# Side-chain requirements of a minibinder against endoribonuclease YoeB

The target is the bacterial endoribonuclease YoeB, with the sequence: MYWYDDGDYKKVSRINDLVKDMKRHPFTGIGKPEPLKRNLSGLWSRRIDSKNRIVYDCHKSMITIYSCKDHY

The starting minibinder has the sequence: PPFIFTAPVDGAENGGLNEEGDPGNVEIKGPPEEFSTIELYILLVLLYIALRFARSEENRERYRREIERILRELERRKRQ

Predicted structure:
């Protein structure tokens, strides 16, 4: 219980929904998928919440998700 | 990047699996305290996905161990 509060559960659930949707259609769907123009590397993002995004690309039907530590 | 996760798109030609029949590789470079809290949540999701579809018992054990380490760190952060 104490490592799982409502905030943790909602965050994990949201990210899970984003990844599942991303695998079904990489460039459309929930989280406002949009390309990241600054890197020009074919990276995309989807919004987790107002502060956080998940960053990924899709090449030859393979999705790659990256750490977003220093991104935009 | 400190971690990389790859997975096939649903409905890809090889049933959405890589050459080994897995959803791809999960690489984590560093202990959980080096990641932001949001990165730890992302890793949890990715590790659960990798665990669900892994065919290697060594990989499943590794992913379980990483999940436990991440959960422990998240709990530590909640206590301060």
């Amino acid at each position: 219980m104490y490592w799982y509060d409502d905030g943790d559960y909602k965050k994990v659930s949201r990210i899970n929904d984003l990844v599942k949707d991303m695998k079904r259609h990489p460039f459309t769907g929930i989280g406002k998928p949009e390309p990241l123009k600054r890197n020009l590397s074919g990276l995309w993002s989807r919004r987790i919440d107002s502060k956080n995004r998940i960053v990924y690309d899709c090449h030859k039907s393979m999705i790659t998700i990256y750490s977003c530590k220093d991104h935009y | 990047p400190p971690f990389i996760f790859t997975a096939p798109v649903d409905g890809a030609e090889n049933g959405g699996l890589n050459e080994e029949g897995d959803p791809g590789n999960v690489e984590i470079k560093g202990p959980p305290e080096e990641f932001s809290t949001i990165e730890l949540y992302i890793l949890l999701v990715l590790l659960y996905i990798a665990l669900r579809f892994a065919r290697s018992e060594e990989n499943r054990e590794r992913y379980r161990r990483e999940i436990e380490r991440i959960l422990r760190e998240l709990e530590r952060r909640k206590r301060q």

All structures and effects described here come from computation, and none from experiment.

## The binder's first strand and second helix

The first candidate changes binder Phe5 to Trp and Leu71 to Met. Phe5, in the first strand, lies against target Ile65 and pairs with its backbone, while Leu71, in the second helix, touches target Trp3. The predicted effect is neutral, so the starting design remains the incumbent, the best so far. These contacts persist and Trp5 also reaches target Val19, apparently without benefit.

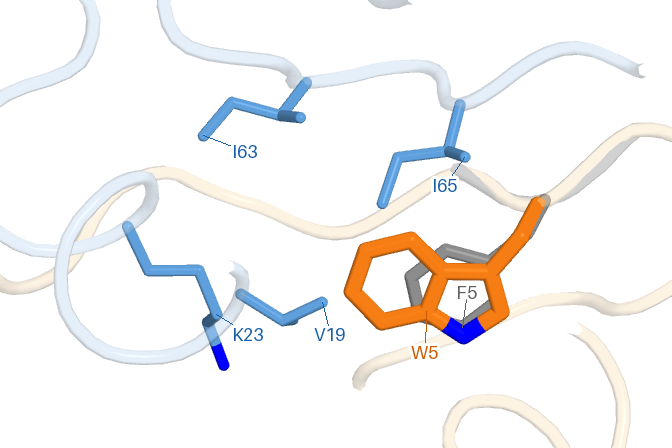
Phe5 to Trp, with the old side chain gray, the new one orange, and target Val19, Lys23, Ile63 and Ile65 blue. Dashes in these pictures mark polar contacts in a single prediction; the text follows the consensus of the predictions, so the two can differ.

At the same contacts with target Ile65 and Trp3, the next candidate takes Phe5 to Tyr and Leu71 to Tyr. By the model, it is about as likely to bind as the incumbent. Tyr5 preserves the strand pairing, whereas Tyr71 loses hold of Trp3, which suggests that this helix contact is dispensable.

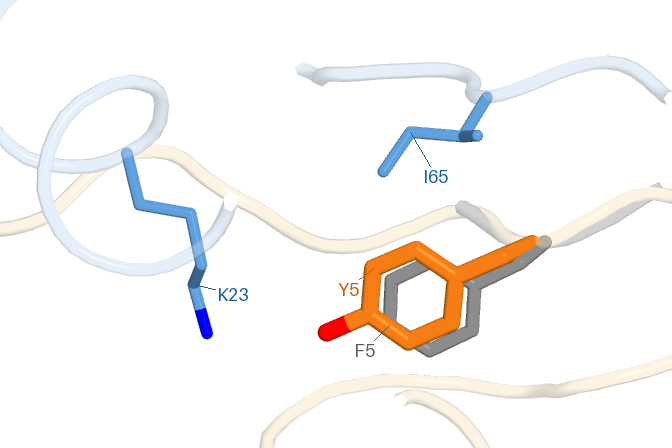
Phe5 to Tyr, beside target Lys23 and Ile65.

## The face of the first helix

Glu34 to Asp alters a loop residue with no stable target contact, and Leu46 to Lys alters a first-helix residue resting on target Val19 and Ile65. The predicted effect is strongly negative. The binder can no longer be placed reliably on the target. Burying a charge between hydrophobic side chains is the likelier cause, although the replacements are not tested separately.

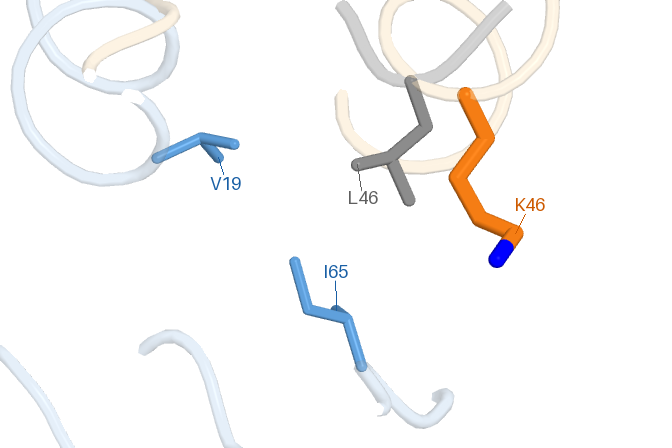
Leu46 to Lys, laid onto the earlier design's pose beside target Val19 and Ile65.

Binder Glu39 hydrogen-bonds to the backbone of target Cys68, and Val45 sits among target Val12, Ile15 and Asn16. Changing Glu39 to Asp and Val45 to Lys makes binding far less likely, by the model. Asp39 keeps the hydrogen bond, but Lys45 retains only Asn16, so lost hydrophobic packing is a plausible explanation.

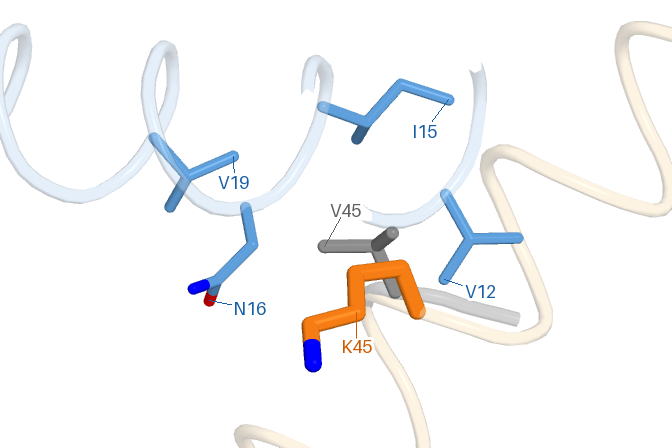
Val45 to Lys, with target Val12, Ile15, Asn16 and Val19.

Another candidate takes Glu39 to Val and Leu46 to Phe, revisiting the bond to target Cys68 and the packing against target Val19 and Ile65. Its predicted effect is large and negative. Phe46 keeps the leucine's partners, but Val39 only grazes Cys68, and binder Phe3 loses its backbone pairing with target Ser67. Valine's inability to hydrogen-bond through its side chain, or crowding by the new ring, could be responsible.

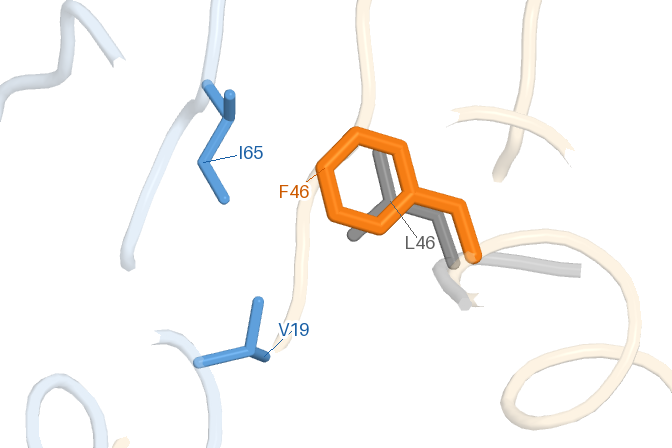
Leu46 to Phe, against target Val19 and Ile65.

## Side chains along the paired strands

Thr6 to Arg changes a strand residue touching target Thr64, and Ile28 to Val changes one in the second strand with no lasting target contact. The predicted effect is neutral. Arg6 still lies against Thr64, suggesting room here for a long, charged side chain.

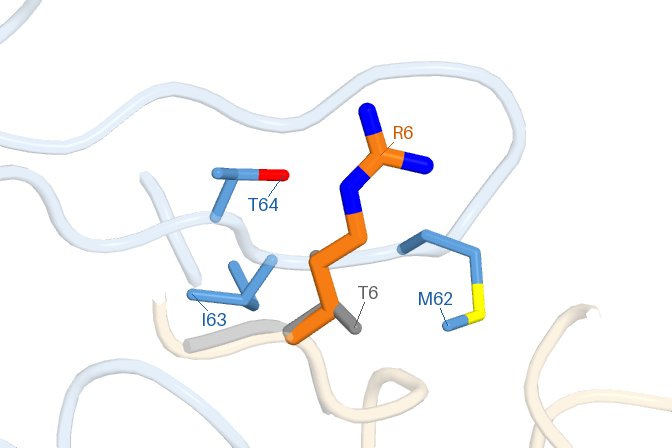
Thr6 to Arg, near target Met62, Ile63 and Thr64.

The following candidate combines Ile4 to Phe with Asp10 to Glu. Ile4 only brushes target Thr64 and Ile65, while Asp10, in the loop beyond, touches target Lys23 and Arg24 and forms a backbone hydrogen bond and a salt bridge with Lys23. The modelled likelihood of binding hardly moves. Phe4 settles against Thr64 and binder Tyr48 reaches target Trp3, but Glu10 lacks the salt bridge. These differences may be minor or may cancel.

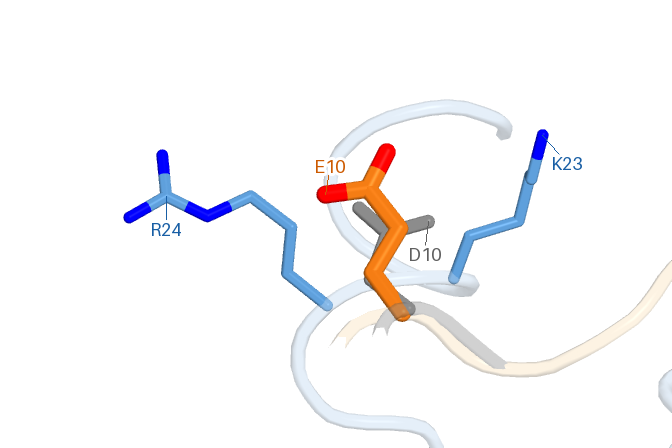
Asp10 to Glu, beside target Lys23 and Arg24.

Ile4 to Thr returns to the marginal contact with target Thr64 and Ile65, together with Tyr48 to Arg at a first-helix position lacking a stable partner. The predicted effect is positive, and this candidate becomes the incumbent. Thr4 now rests against target Tyr66, while Arg48 makes no lasting contact. Threonine suits strands and is more polar than isoleucine, which may help at an interface edge, but neither replacement can be credited alone.

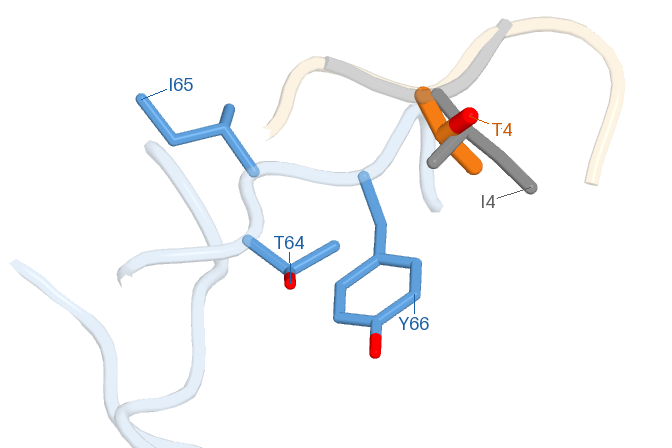
Ile4 to Thr, with target Thr64, Ile65 and Tyr66.

## The start of the first helix and the ends of the strand

Binder Ile38 contacts target Lys11, Ile48 and Asn52, and binder Ile42 lies in the patch formed by target Ile15, Ile48 and Ile54. With Ile38 to Thr and Ile42 to Gln, the design is less likely to bind, by the model. Thr38 hydrogen-bonds to Lys11 and Gln42 to the backbone of target Tyr66, but neither touches Ile48 or Ile54. The new polar bonds seem not to repay the lost hydrophobic burial.

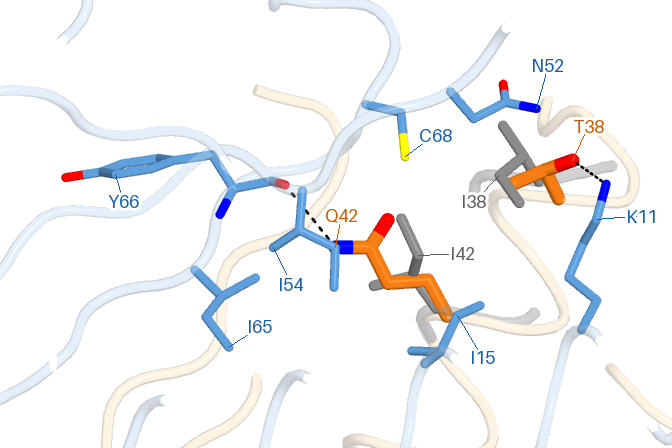
Ile42 to Gln and Ile38 to Thr, among target Lys11, Ile15, Asn52, Ile54 and Tyr66.

Next, Phe3 to Leu accompanies Ile38 to Phe. Phe3 covers target Tyr66 and Ser67 and pairs with the Ser67 backbone, while Ile38 meets target Lys11, Ile48 and Asn52. A strongly negative effect is predicted. Phe38 keeps those neighbours, but Leu3 loses Tyr66 and the backbone pairing, and binder Ile42 parts from target Ile48. A loosened strand and a crowded helix may both contribute.

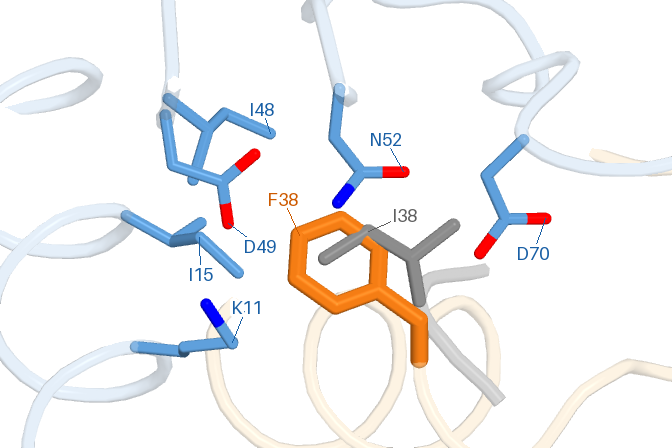
Ile38 to Phe, with target Lys11, Ile15, Ile48 and Asn52.

In the loop after the strand, Val9 touches target Pro26, Ser61 and Ile63, and Asp10 forms its salt bridge with target Lys23. Taking Val9 to Leu and Asp10 to Glu has a neutral predicted effect. Leu9 additionally reaches target Lys23 and Cys58, and Glu10 moves the salt bridge to target Arg24. Both keep their backbone hydrogen bonds, which may matter more than side-chain length.

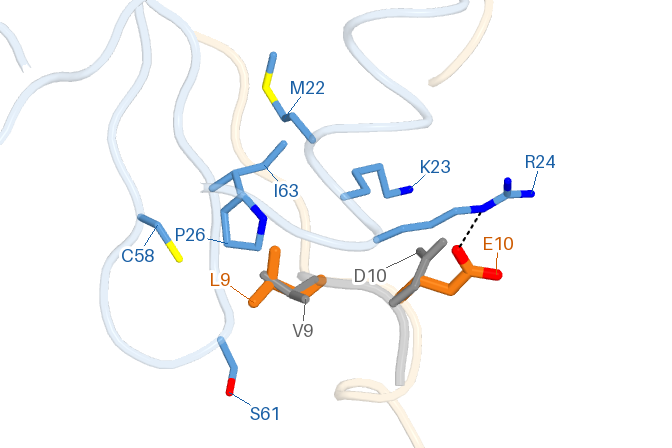
Val9 to Leu and Asp10 to Glu, near target Lys23, Arg24, Pro26, Cys58, Ser61 and Ile63.

Pro1 to Val alters the binder's terminus, which has no stable partner, and Phe3 to Leu alters the residue over target Tyr66 and Ser67. By the model, this candidate is far less likely to bind. Val1 and Leu3 both touch Tyr66, but the backbone pairing with Ser67 is again absent. The recurrence casts suspicion on Leu3 without isolating it.

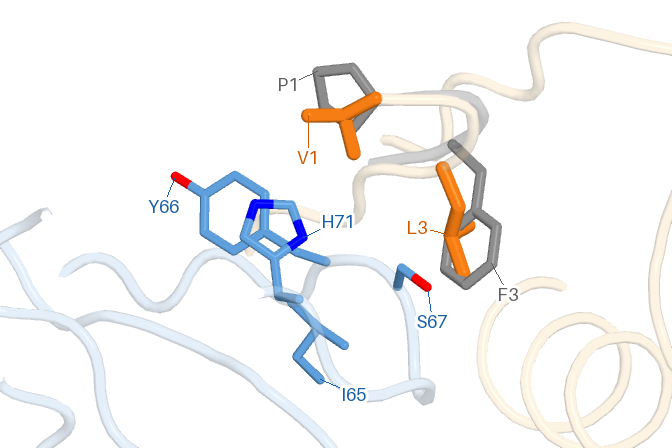
Phe3 to Leu and Pro1 to Val, with target Ile65, Tyr66, Ser67 and His71.

In the incumbent, Pro2 lies against target Ser67, and Thr6 only skims target Met62, Ile63 and Thr64. Changing Pro2 to Ala and Thr6 to Arg makes binding more likely, by the model, and both replacements are carried forward. Ala2 has little contact with Ser67, while Arg6 extends over Met62 and Thr64. Arginine's long aliphatic stem may supply useful packing, but it appeared earlier in a neutral pair, so the removal of proline or the changed background may also matter.

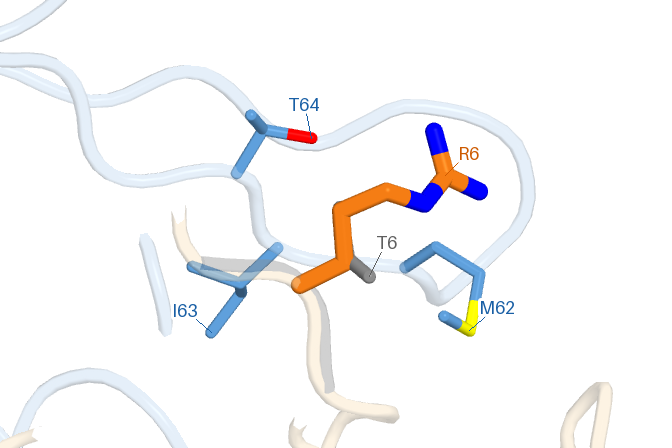
Thr6 to Arg, alongside target Met62, Ile63 and Thr64.

Ala2 to Lys, at the light contact with target Ser67, is then paired with Phe35 to Trp, at a loop position without a steady partner. The predicted effect is strongly negative. Trp35 finds no partner either, and the Lys2 backbone bonds to Ser67 while binder Phe3 loses its hydrogen bonding there. Disturbed strand pairing is a plausible cause.

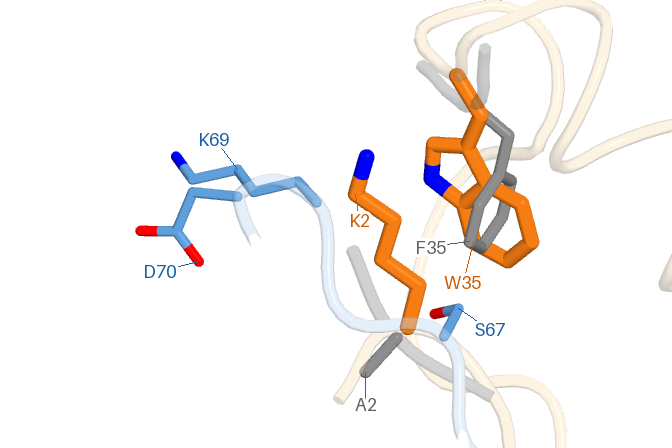
Ala2 to Lys and Phe35 to Trp, with target Ser67, Lys69 and Asp70.

## Polar contacts of the loop and helix

Asp10 to Tyr changes the salt-bridge partner of target Lys23, and Glu39 to Met changes the residue that bonds to target Cys68 and touches target Lys69. Binding becomes far less likely, by the model. Tyr10 keeps its backbone bond but cannot form a salt bridge, and Met39 merely leans on target Ser67. Either acid could matter, although every candidate altering Glu39 has fared poorly.

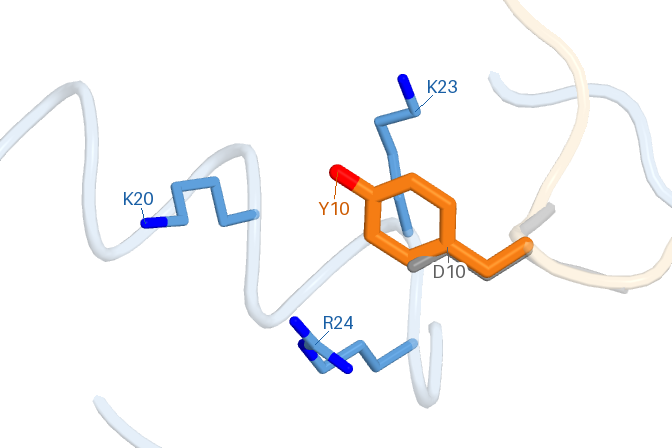
Asp10 to Tyr, near target Lys20, Lys23 and Arg24.

Binder Tyr41 hydrogen-bonds to target Asp8 and lies against target Lys11 and Val12. Tyr41 to Trp, combined with Asp10 to Glu at the salt bridge to target Lys23, leaves the predicted likelihood of binding about the same. Trp41 gives up the hydrogen bond but reaches target Tyr4, and Glu10 again pairs with target Arg24. Broader aromatic packing may compensate for the missing hydroxyl.

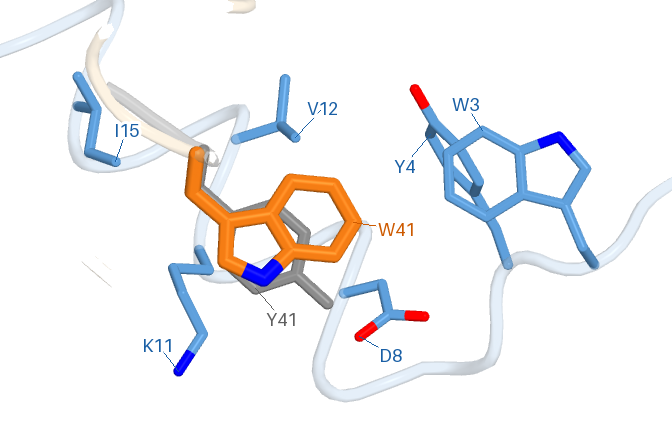
Tyr41 to Trp, among target Tyr4, Asp8, Lys11 and Val12.

## The middle of the strand

Arg6 to Thr restores the original residue over target Met62 and Thr64, while Ile49 to Glu changes a helix contact with target Val19. The predicted effect is neutral, and the incumbent stands. Thr6 touches only Thr64, Glu49 takes over the salt bridge to target Lys23 from binder Asp10, and binder Val45 now reaches Val19. This redistribution may explain the balance.

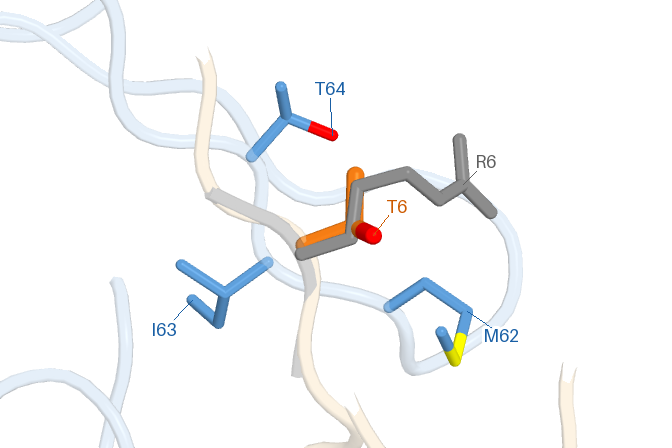
Arg6 to Thr, beside target Met62, Ile63 and Thr64.

Arg6 to Leu and Pro8 to Arg both change strand residues resting on target Met62, with Arg6 also covering target Thr64. By the model, the candidate is far less likely to bind. The binder shifts: Leu6 pairs with target Ile65, Arg8 hydrogen-bonds to Thr64, and Phe3 leaves target Ser67. The strand appears to slip out of register, perhaps because proline helped to fix its alignment.

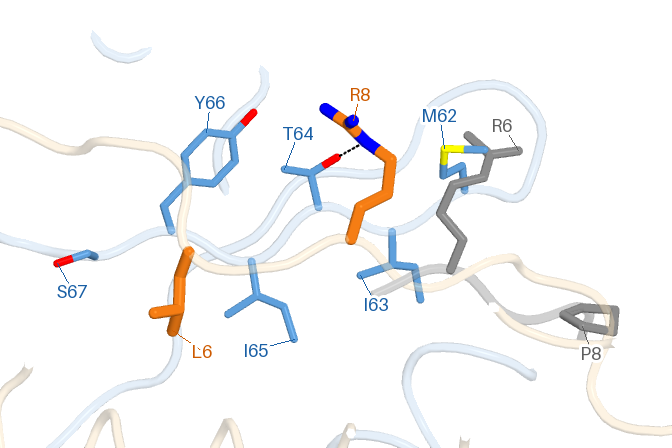
Arg6 to Leu and Pro8 to Arg, with the old binder laid onto the new pose along target Met62 to Ser67.

## The interface as a whole

The best design carries Pro2 to Ala, Ile4 to Thr, Thr6 to Arg and Tyr48 to Arg. It is more likely to bind than the starting design, by the model, and its interface is confidently predicted.

Its sequence is: PAFTFRAPVDGAENGGLNEEGDPGNVEIKGPPEEFSTIELYILLVLLRIALRFARSEENRERYRREIERILRELERRKRQ

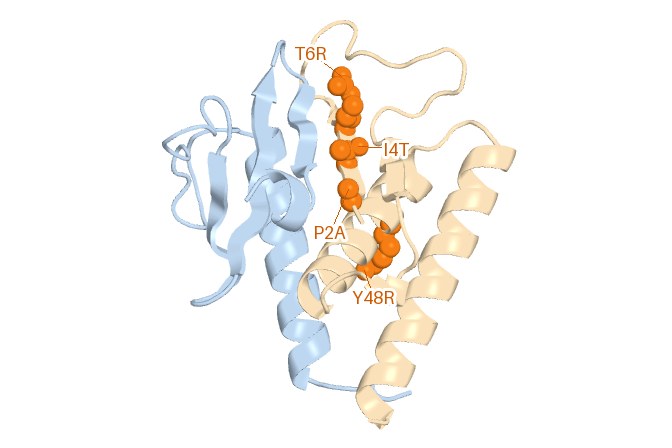
The final complex, with the target pale blue, the binder pale orange and side chains that differ from the start as orange spheres.

Because replacements come in pairs, preferences at single positions remain inferences. The predictions favor a binder strand whose residues 3, 5 and 7, followed by loop residue 9, pair with the backbone of target Ser67, Ile65, Ile63 and Ser61. Phenylalanine is preferred at position 3, position 5 accepts Phe, Tyr or Trp, and Ala2, Thr4 and Arg6 are favored in combination with Arg48.

On the binder's first helix, the predictions favor aliphatic side chains at 38, 42, 45 and 46, covering the hydrophobic surface around target Ile15, Val19 and Ile48, with an aromatic residue at 41. They also favor Glu39 beside target Cys68 and either acid at position 10 beside target Lys23 and Arg24. The changes to avoid are lysine at 45 or 46, polar residues at 38 and 42 together, possibly bulky rings at 38 or 46, and above all anything that breaks the backbone pairing of binder residue 3 with target Ser67.